# Editing an antibody Fv against a Thalassospira CdiI immunity protein

The target is a CdiI immunity protein domain-containing protein from Thalassospira, and the sequence used may be one domain of it. The site spans helices, a strand and neighbouring loops, where exposed aromatic residues sit among several glutamates.

Target sequence: MAGGEMMVPDWPGRIVGDEGHDRIAACLVLDIQNAPEWAQIVLDRVDAIINGSEDHWEMAMNAYILKMDAAICEIAPAYEEQDEEIVWVPSLEFRAALVAWIEQIDQSTG

Starting Fv: VH: QVQLQESGPGLVKPSQTLSLTCSFSGFSFNILESASGWIRQPSGKGLEWLAHINFHDYKAYNPSLKSRLTISKDTSKNQVSLKITSVTAADTAVYFCAHNLQYQSLSQYWGQGTLVTVSS VL: DIQMTQSTSSLSASVGDRVTITCRASQSIIYGLNWYQQKPGKAVKLLIYYADILQSGVPSRFSGSGSGTDYTLTISSLQQEDFATYFCQQNSFVHPTFGQGTKLEIK

Structure prediction before any mutation:
């Protein structure tokens, strides 16, 4: 992604306006960003949870705190000033969105 | 390469307000990917986090010092500032600013530090 | 608050030694554990983040491990430039806290 151009998260089944999907999108933009090495580190952790290698995973990022087990991903605001509610999404939905985001990063960098 | 330089008064009298500025140079300040903060180290002691501010202007403060701290940023000047009110000798320390371009490393880049002495 | 404890304040070693520095958290860490190197007169340098991920440009002789409350930084073959003070840090946005530091000195 060139400096001033913003990528918009898009993945199979995303519904713009759905609170959960919009929160996943915000997390991808604000916390994963255009950082392919970081994105892969996060995906590896998500895969460890979903495939049963780990039973629980938590991570605080720039805007959100993720808490995940194989079924559910909780996305909570990291700061008191964030006037946002906690959102719960299927872990497989978060994974699908993250995989698509990594592909978007790869395509933007060639 | 991002480089950070702290600027401060050197000497401050008790009860005054300590003002610190961190100036960025090198790579352009990217408000979408950045967070900045302040850490101090009193002589012979460990590191103490004071405050940080992120790209949305959200702020967090060390709870024990929160009533005396104000962090702010000026993206047009590539600066982050910290004020500490009502200083005492306990506020004598080397003050560091720190910055990250990527999320997981809040303190990815540090300045070299500036000594502030509180003395009458 | 999560308190970070580095039980060893000073450690003596020789060039070529394998060195391990430990860090314990007062409770399980969810924000990742970072390691920093501090030398007099120089900017503090991030070595390891999220317990075991090597920061870009840091030599591969540095590694991190651990989870929950117990973490280690390992230098596999100590070099002259590695004599410094090392800090661990839990990386909470709302209250990051640091260990007291371990000074690594030449034997």
């Amino acid at each position: 992604m060139a400096g001033g151009e913003m990528m918009v998260p898009d993945w199979p089944g995303r519904i713009v306006g759905d609170e959960g999907h919009d929160r996943i999108a915000a997390c991808l933009v604000l916390d994963i960003q255009n950082a392919p090495e970081w994105a892969q580190i996060v995906l590896d952790r998500v895969d460890a949870i979903i495939n049963g290698s780990e039973d629980h995973w938590e991570m605080a990022m720039n805007a959100y705190i993720l808490k995940m087990d194989a079924a559910i991903c909780e996305i909570a605001p990291a700061y008191e000033e964030q006037d946002e509610e906690i959102v719960w999404v299927p872990s497989l939905e978060f994974r699908a969105a993250l995989v698509a985001w990594i592909e978007q990063i790869d395509q933007s960098t060639g | 390469q991002v480089q950070l330089q702290e600027s401060g008064p050197g000497l401050v009298k008790p009860s005054q307000t300590l003002s610190l500025t961190c100036s960025f140079s090198g790579f352009s300040f990217n408000i979408l990917e950045s967070a900045s903060g302040w850490i101090r180290q009193p002589s012979g002691k460990g590191l103490e986090w004071l405050a940080h501010i992120n790209f949305h202007d959200y702020k967090a403060y060390n709870p024990s010092l929160k009533s005396r701290l104000t962090i702010s940023k000026d993206t047009s000047k590539n600066q982050v500032s910290l004020k500490i009110t009502s200083v005492t000798a306990a506020d004598t320390a080397v003050y560091f600013c720190a910055h990250n371009l990527q999320y997981q490393s809040l303190s990815q880049y540090w300045g070299q530090g500036t000594l502030v002495t509180v003395s009458s | 608050d999560i308190q970070m404890t580095q039980s060893t304040s000073s450690l003596s070693a020789s060039v070529g030694d394998r060195v391990t520095i430990t860090c314990r958290a007062s409770q399980s860490i969810i924000y990742g554990l970072n390691w920093y190197q501090q030398k007099p007169g120089k900017a503090v340098k991030l070595l390891i983040y999220y317990a075991d991920i090597l920061q870009s440009g840091v030599p591969s002789r540095f590694s991190g491990s651990g989870s929950g409350t117990d973490y280690t930084l390992t230098i596999s073959s100590l070099q002259q430039e590695d004599f410094a003070t090392y800090f661990c840090q839990q990386n909470s946005f709302v209250h990051p806290t640091f260990g007291q530091g371990t000074k690594l000195e030449i034997k």

Nothing here was measured: structures and outcomes alike were computed. Numbering is sequential along each chain, and binder residues are marked VH or VL, so unmarked residues belong to the target. Each mutant was built on the running best and compared with it.

## VH L32D and VL Y31L

Judged against the starting design, this pair conferred no clear change in predicted binding. VH L32 in CDR-H1 had only grazed target Q33, and aspartate found no steady partner. In CDR-L1, VL Y31 had rested on target A60, whereas leucine merely brushed R45 and E54. New contacts elsewhere, including a salt bridge from VH K66 to target E80, may have offset that loss. Neither edit was kept.

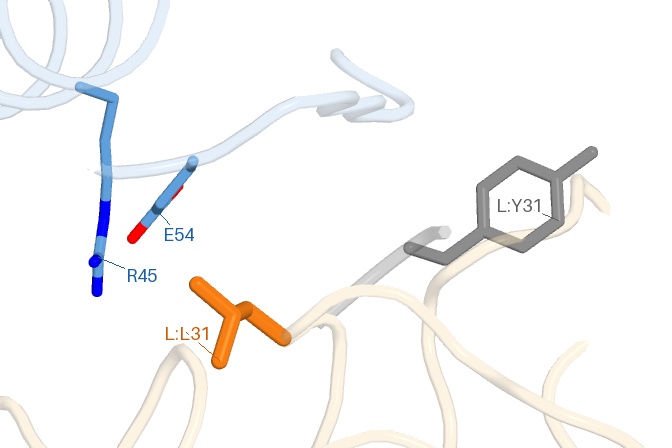
VL Y31L beside target R45 and E54, with the old binder laid onto the new pose, the old side chain gray, the new one orange and target residues blue. Throughout, dashed lines are the polar contacts of just the one model drawn; only those that persist from model to model count as bonds in the text.

## VL I30S and VL F93N

With these edits, the target was predicted to be held more tightly. VL I30 had lain against target E58, and serine settled against W57. VL F93 in CDR-L3 gave up its packing on target Y79, leaving asparagine just within reach of A60.

Elsewhere, VH N54 gained a hydrogen bond to the target N62 backbone, VH K59 a salt bridge with E81, and VL Y31 a hydrogen bond to E54. Removing hydrophobic bulk perhaps let these polar groups line up, though neither edit can be credited alone. This mutant became the running best.

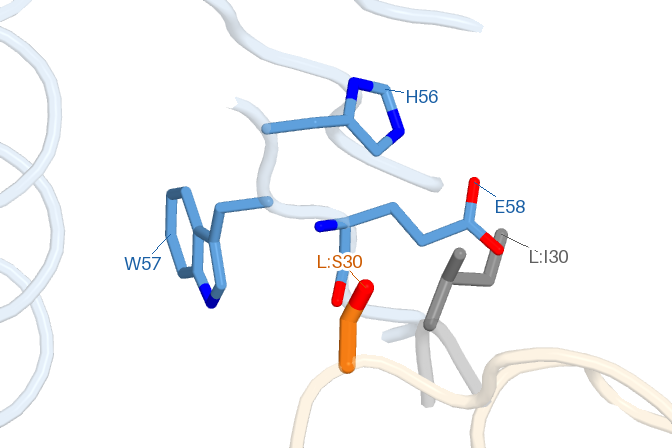
VL I30S near target H56, W57 and E58, with the old binder overlaid on the new pose.

## VH F55Y and VL N91L

The computed verdict on this pair was neutral for binding. VH F55 in CDR-H2 had packed against target L30 and N62, while the more polar tyrosine made no lasting contact. VL position 91 skimmed target A60 with either side chain. The hydrogen bond from VH N54 and the packing of VL V94 on target Y79 also went, so the contacts do not explain the tie. Neither edit was carried forward.

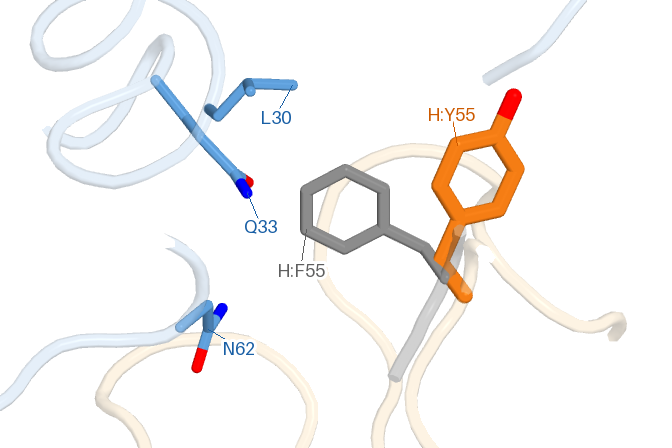
VH F55Y with target L30, Q33 and N62.

## VH F55W and VH D57K

Here, modelled binding was on par with that of the running best. Tryptophan at VH 55 still covered target L30 but left N62, and VH N54 again lost its hydrogen bond. Reversing the charge at VH 57 might look attractive beside target E81, but lysine, like aspartate, hardly reached it. The charges probably sat too loosely together to matter, and both edits were dropped.

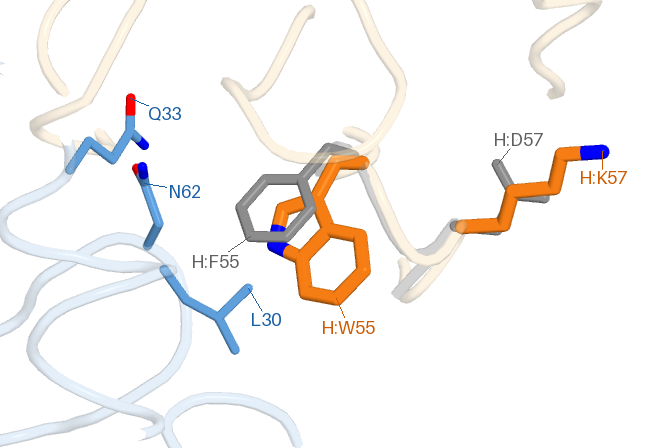
VH F55W and VH D57K with target L30, Q33 and N62.

## VL Y31G and VL V94G

These glycines were predicted to leave complex formation essentially unaffected. VL Y31 had lain against target R45 and E54, hydrogen bonding to the latter, and VL V94 had covered A78 and Y79. Both glycines made only glancing contacts, and VH H52 also let go of target Y79. However, VL S30 gained hydrogen bonds to target E58, including one between backbones, which may have compensated. The running best stayed in place.

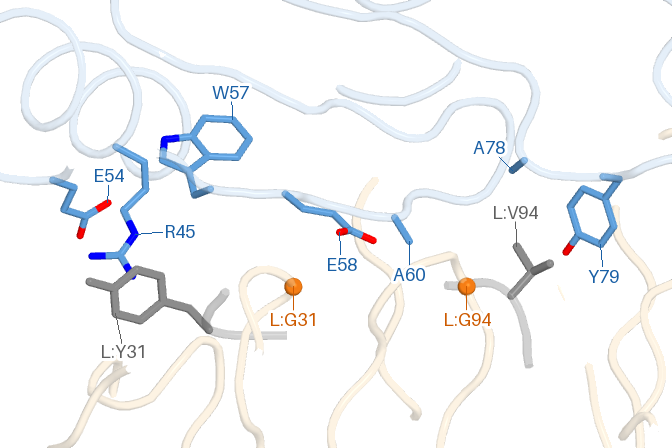
VL Y31G and VL V94G with target R45, E54, E58, A60, A78 and Y79.

## VH N30D and VH Q104Y

This mutant showed about the same predicted binding. VH position 30 had no steady target contact before or after. In CDR-H3, tyrosine turned the faint contacts of VH Q104 into packing on target W38 and M61. An aromatic ring suits that hydrophobic patch, but VH N54 lost its bond to the target N62 backbone, possibly cancelling any benefit. The pair was set aside.

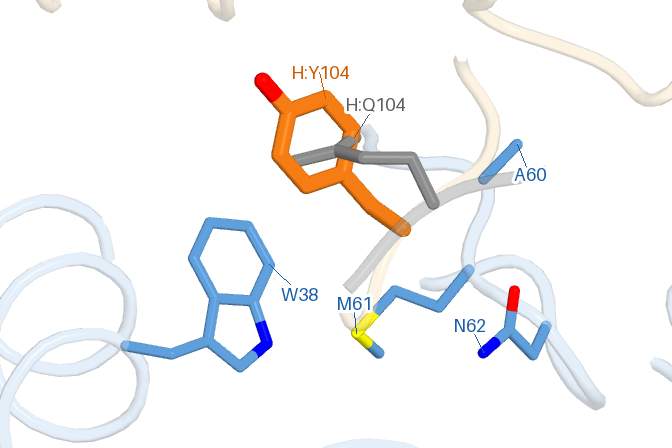
VH Q104Y among target W38, A60, M61 and N62.

## VH S34G and VH Q102N

Against the running best, these edits brought no appreciable change in computed binding. VH position 34 grazed target N62 as either serine or glycine. Shortening VH Q102 preserved its amide and its light contacts with target D31, Q33, A35 and N62, adding a faint one with W38. So little movement at the interface fits a tie, and neither edit was retained.

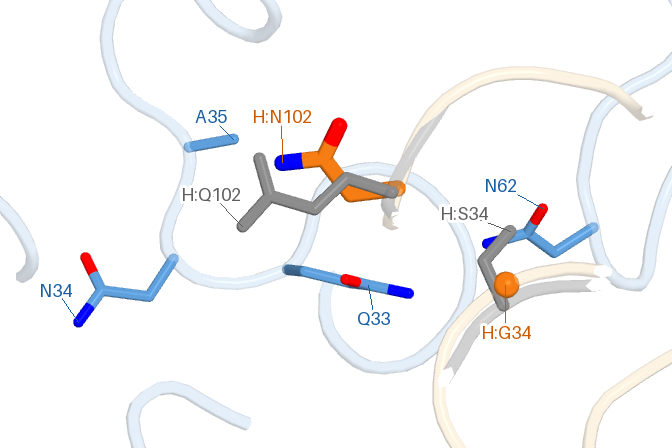
VH Q102N and VH S34G near target Q33, N34, A35 and N62.

## VH K59Y and VL S30R

With this pair, the target was expected to be held far more weakly. VH K59 had engaged target E81 through a backbone hydrogen bond and a salt bridge, and tyrosine replaced both with simple packing. VL S30 had sat against target W57, while the much longer arginine lay on H56 and E58.

Losing the polar hold on E81, crowding the strand, or both could account for the large drop. A new salt bridge between VL D52 and target R45 did not rescue the mutant, which was discarded.

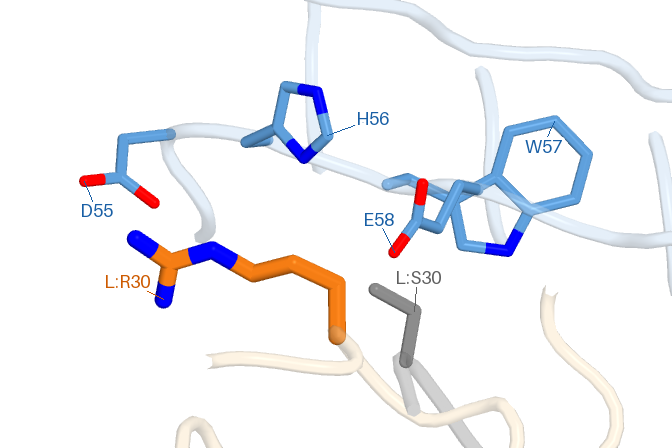
VL S30R alongside target D55, H56, W57 and E58.

## VH Y103I and VL G32N

The modelled verdict here was stabilizing for binding. Isoleucine at VH 103 packed on target W38 as tyrosine had, with less bulk. VL G32 had made no steady contact, but asparagine hydrogen bonded to the backbone of target E58, a natural job for a short amide beside a strand.

CDR-H3 also gained hydrogen bonds from the VH L101 backbone to target N62 and from VH Q102 to Q33. VH K59 lost its salt bridge, suggesting that this charge pair was dispensable. Both edits entered the running best, with their separate contributions unresolved.

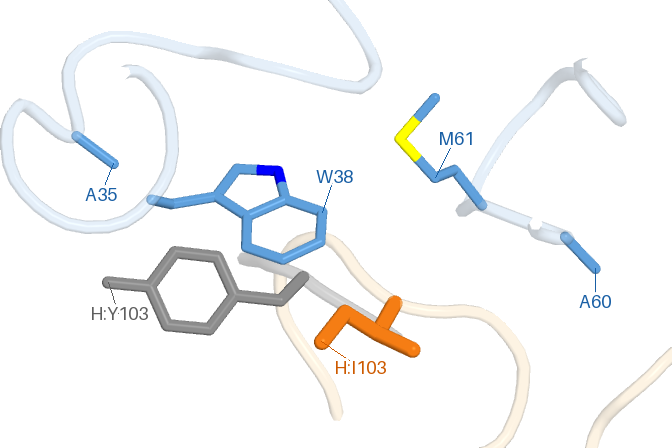
VH Y103I with target A35, W38, A60 and M61.

## VH N54H and VH L101F

Predicted binding for this mutant roughly matched the running best. Histidine at VH 54 kept the contact with target Y79 and added N62. Phenylalanine at VH 101 retained the backbone hydrogen bond to target N62 and added one to Q33. Meanwhile, VL N32 lost its bond to the target E58 backbone, so gains on one chain may have been paid for on the other. The edits were not kept.

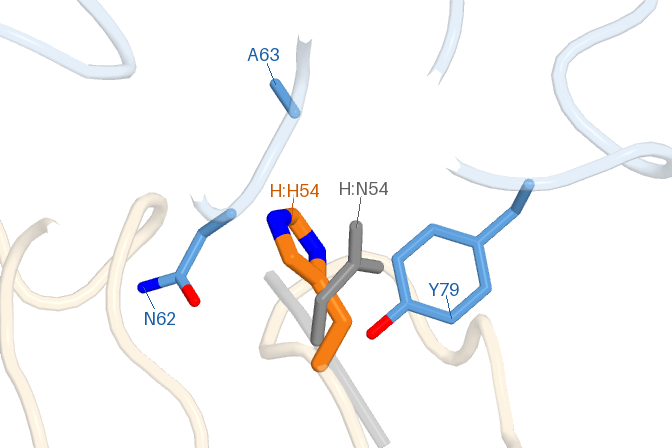
VH N54H beside target N62, A63 and Y79.

## VH F29L and VH Q102G

This pair was predicted to disfavor complex formation. VH Q102 had packed against target D31, Q33 and W38 and hydrogen bonded to Q33. Glycine held only a backbone bond to target N62, and neighbouring VH L101 and VH Q104 lost backbone bonds of their own, consistent with a loosened loop. VH position 29 made no steady contact in either form, although an indirect effect remains possible. The running best was unchanged.

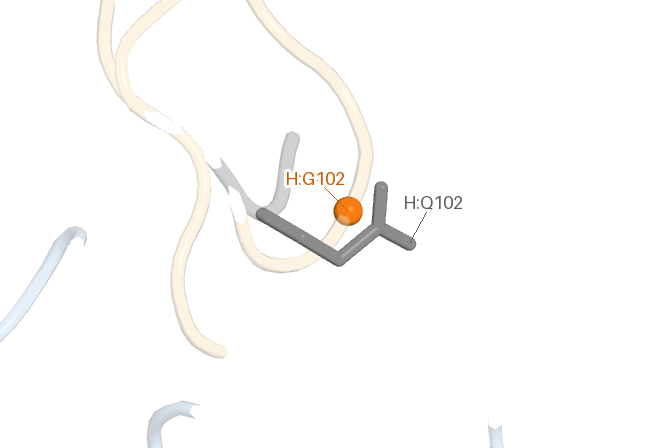
VH Q102G with the old binder laid onto the new pose and no target residue close enough to draw.

## VH K59E and VL N93L

This mutant showed reduced computed binding. Glutamate at VH 59 lost the backbone hydrogen bond to target E81 and put a negative charge beside an acidic loop. Nearby, VH N54 came off target Y79 and VL V94 came off A78. Leucine at VL 93 lost only a faint contact with target A60. Repulsion at VH 59 is therefore the likelier explanation, though it was not isolated. Both edits were dropped.

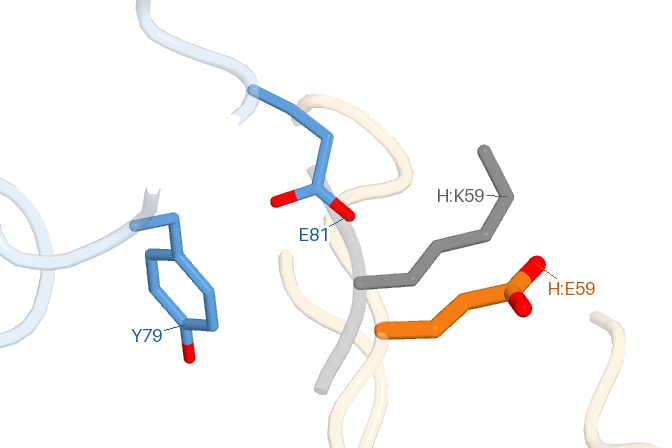
VH K59E near target Y79 and E81.

## VH I103T and VL V94A

Relative to the running best, these edits conferred diminished predicted binding. VH I103 had rested on target W38, which the smaller, polar threonine only skimmed. VL V94 had covered target A78 and Y79, while alanine just reached A78. VH Q102 also lost its hold on target D31 and Q33. Since glycine at VL 94 had been tolerated in an earlier background, suspicion falls mainly on the lost hydrophobic packing at VH 103. Neither edit was retained.

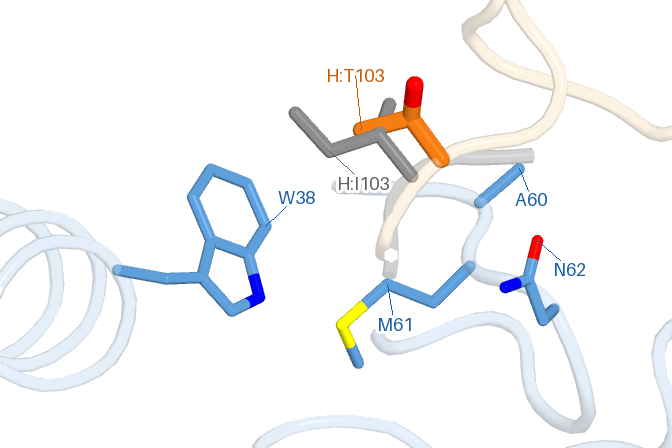
VH I103T among target W38, A60, M61 and N62.

## VH Y58Q and VL V94Y

With these edits, the target was modelled as more weakly held. The ring of VH Y58 had spread across target Y79, E81 and Q82, and the narrower glutamine no longer packed on E81. Tyrosine at VL 94 left target A78, kept Y79 and gained packing and a hydrogen bond with E80. That new bond apparently could not make up for the missing VH ring or the extra VL bulk. The pair was set aside.

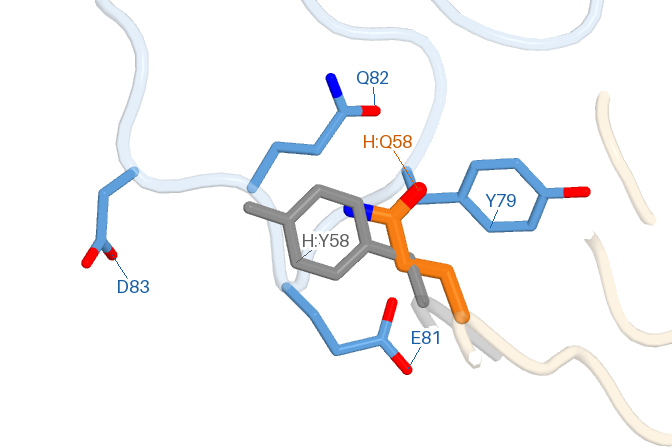
VH Y58Q with target Y79, E81, Q82 and D83.

## VH H56L and VL I53R

The predicted verdict on this pair was strongly stabilizing for binding. VH H56 had scarcely reached target L30, whereas leucine packed against both L30 and A63, matching nonpolar surface to nonpolar surface. In CDR-L2, arginine at VL 53 lay on target I41 as isoleucine had, presumably through its aliphatic stem.

The pose also shifted. VH K66 gained a salt bridge with target E80, VH Q104 packed on N62 and VL S30 on W57, while VH E33 and VH L101 lost backbone hydrogen bonds. The leucine offers the clearest local explanation, but it cannot be separated from the arginine or the shift. This became the running best.

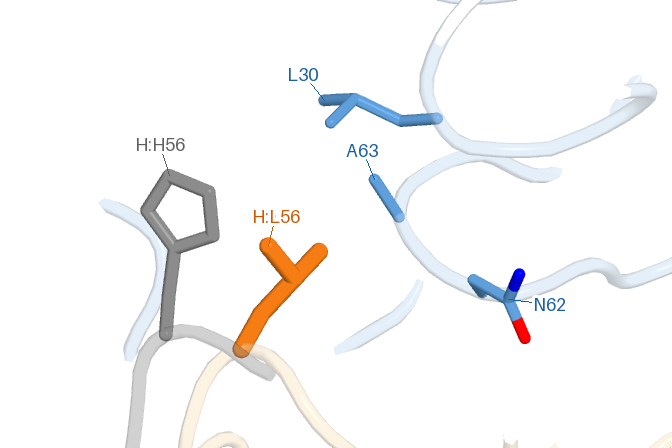
VH H56L beside target L30, N62 and A63.

## VH Q102N and VH L106F

Computed binding of this mutant was level with the running best. In the shifted pose, VH Q102 only grazed target N62, and asparagine instead packed on and hydrogen bonded to W38. VH position 106 lay against target W38 as either leucine or phenylalanine. VH Q104 traded packing on target N62 for M59. The loop seemed to rearrange without net benefit, and neither edit was kept.

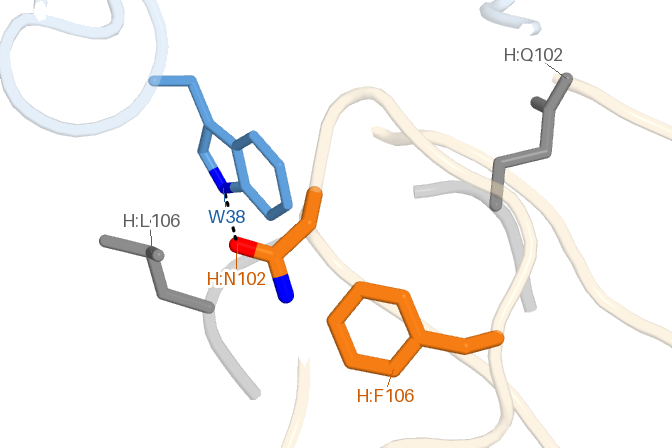
VH Q102N and VH L106F around target W38, with the old binder overlaid on the new pose.

## VH Y58A and VL Y31K

These edits were expected to disfavor complex formation. VH Y58 had covered target A63, Y79, E81 and Q82, and alanine retained only Y79. VL Y31 had packed on and hydrogen bonded to target R45 and E54, whereas lysine just brushed E54. The VH K66 salt bridge went too. Earlier replacements of VL Y31 had been tolerated, which points toward the missing VH ring, although the pose had changed since then. The mutant was discarded.

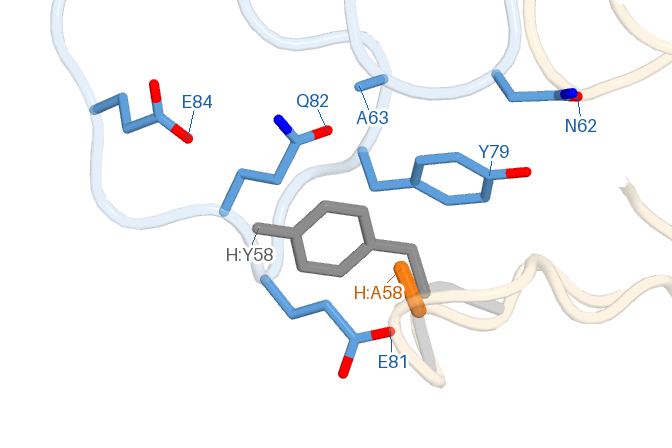
VH Y58A with target A63, Y79, E81 and Q82.

## VH F55W and VH Q104G

This mutant showed essentially unchanged predicted binding. Tryptophan moved the packing of VH 55 from target N62 to L30. VH Q104 had packed on and hydrogen bonded to target N62, and glycine still bonded to it through the backbone. A new hydrogen bond from VH Q102 to target W38 may have offset the lost packing, including that of VL Y50 on M59. The running best stood.

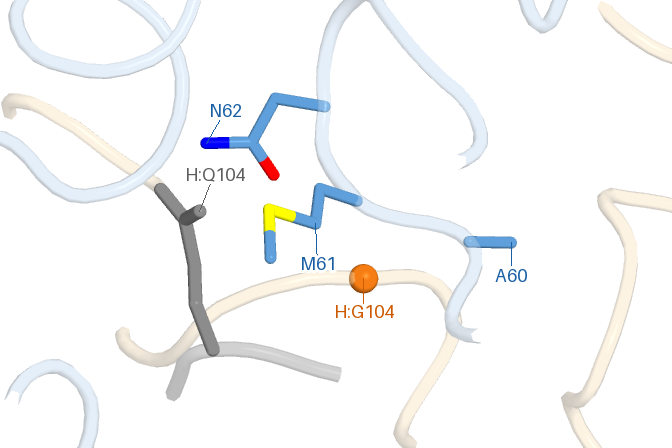
VH Q104G near target A60, M61 and N62, with the old binder laid onto the new pose.

## The overall best design

The best design carried VH H56L and VH Y103I together with VL I30S, VL G32N, VL I53R and VL F93N. Its predicted binding was far better than that of the start, and its interface was modelled with confidence.

Final Fv: VH: QVQLQESGPGLVKPSQTLSLTCSFSGFSFNILESASGWIRQPSGKGLEWLAHINFLDYKAYNPSLKSRLTISKDTSKNQVSLKITSVTAADTAVYFCAHNLQIQSLSQYWGQGTLVTVSS VL: DIQMTQSTSSLSASVGDRVTITCRASQSISYNLNWYQQKPGKAVKLLIYYADRLQSGVPSRFSGSGSGTDYTLTISSLQQEDFATYFCQQNSNVHPTFGQGTKLEIK

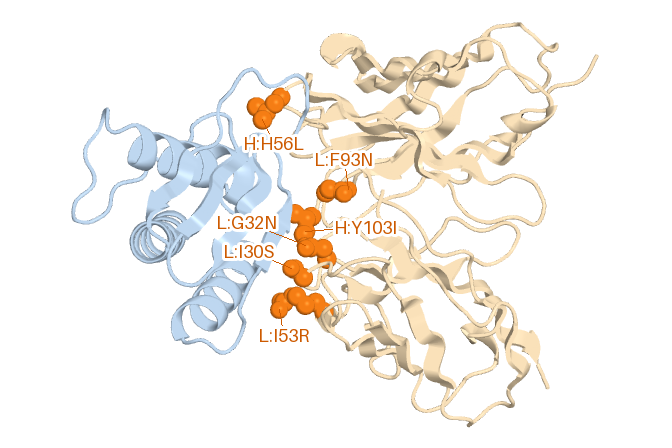
The whole final complex, with the target pale blue, the binder pale orange and side chains that differ from the start as orange spheres.

## What this target wants from a binder

Because edits came in pairs, preferences at single positions are inferences. In CDR-H2, the predictions favor leucine at VH 56 against target L30 and A63, a broad tyrosine at VH 58 across Y79, E81 and Q82, and lysine at VH 59 beside E81. Around target W38, they favor hydrophobic cover, supplied by VH I103, VH L106, VL Y49 and VL Y50. Along target W57 and E58, they favor small polar residues that can bond to the strand backbone, namely VL S30 and VL N32. VL R53 and VL N93 accompanied predicted gains without a clear local explanation.

The predictions argue against an acid or a tyrosine at VH 59, removing the ring at VH 58, glycine at VH 102, a small polar residue at VH 103 and possibly arginine at VL 30. VH 55 accepted other aromatics, and VH 104 accepted both tyrosine and glycine, but none of those mutants improved predicted binding.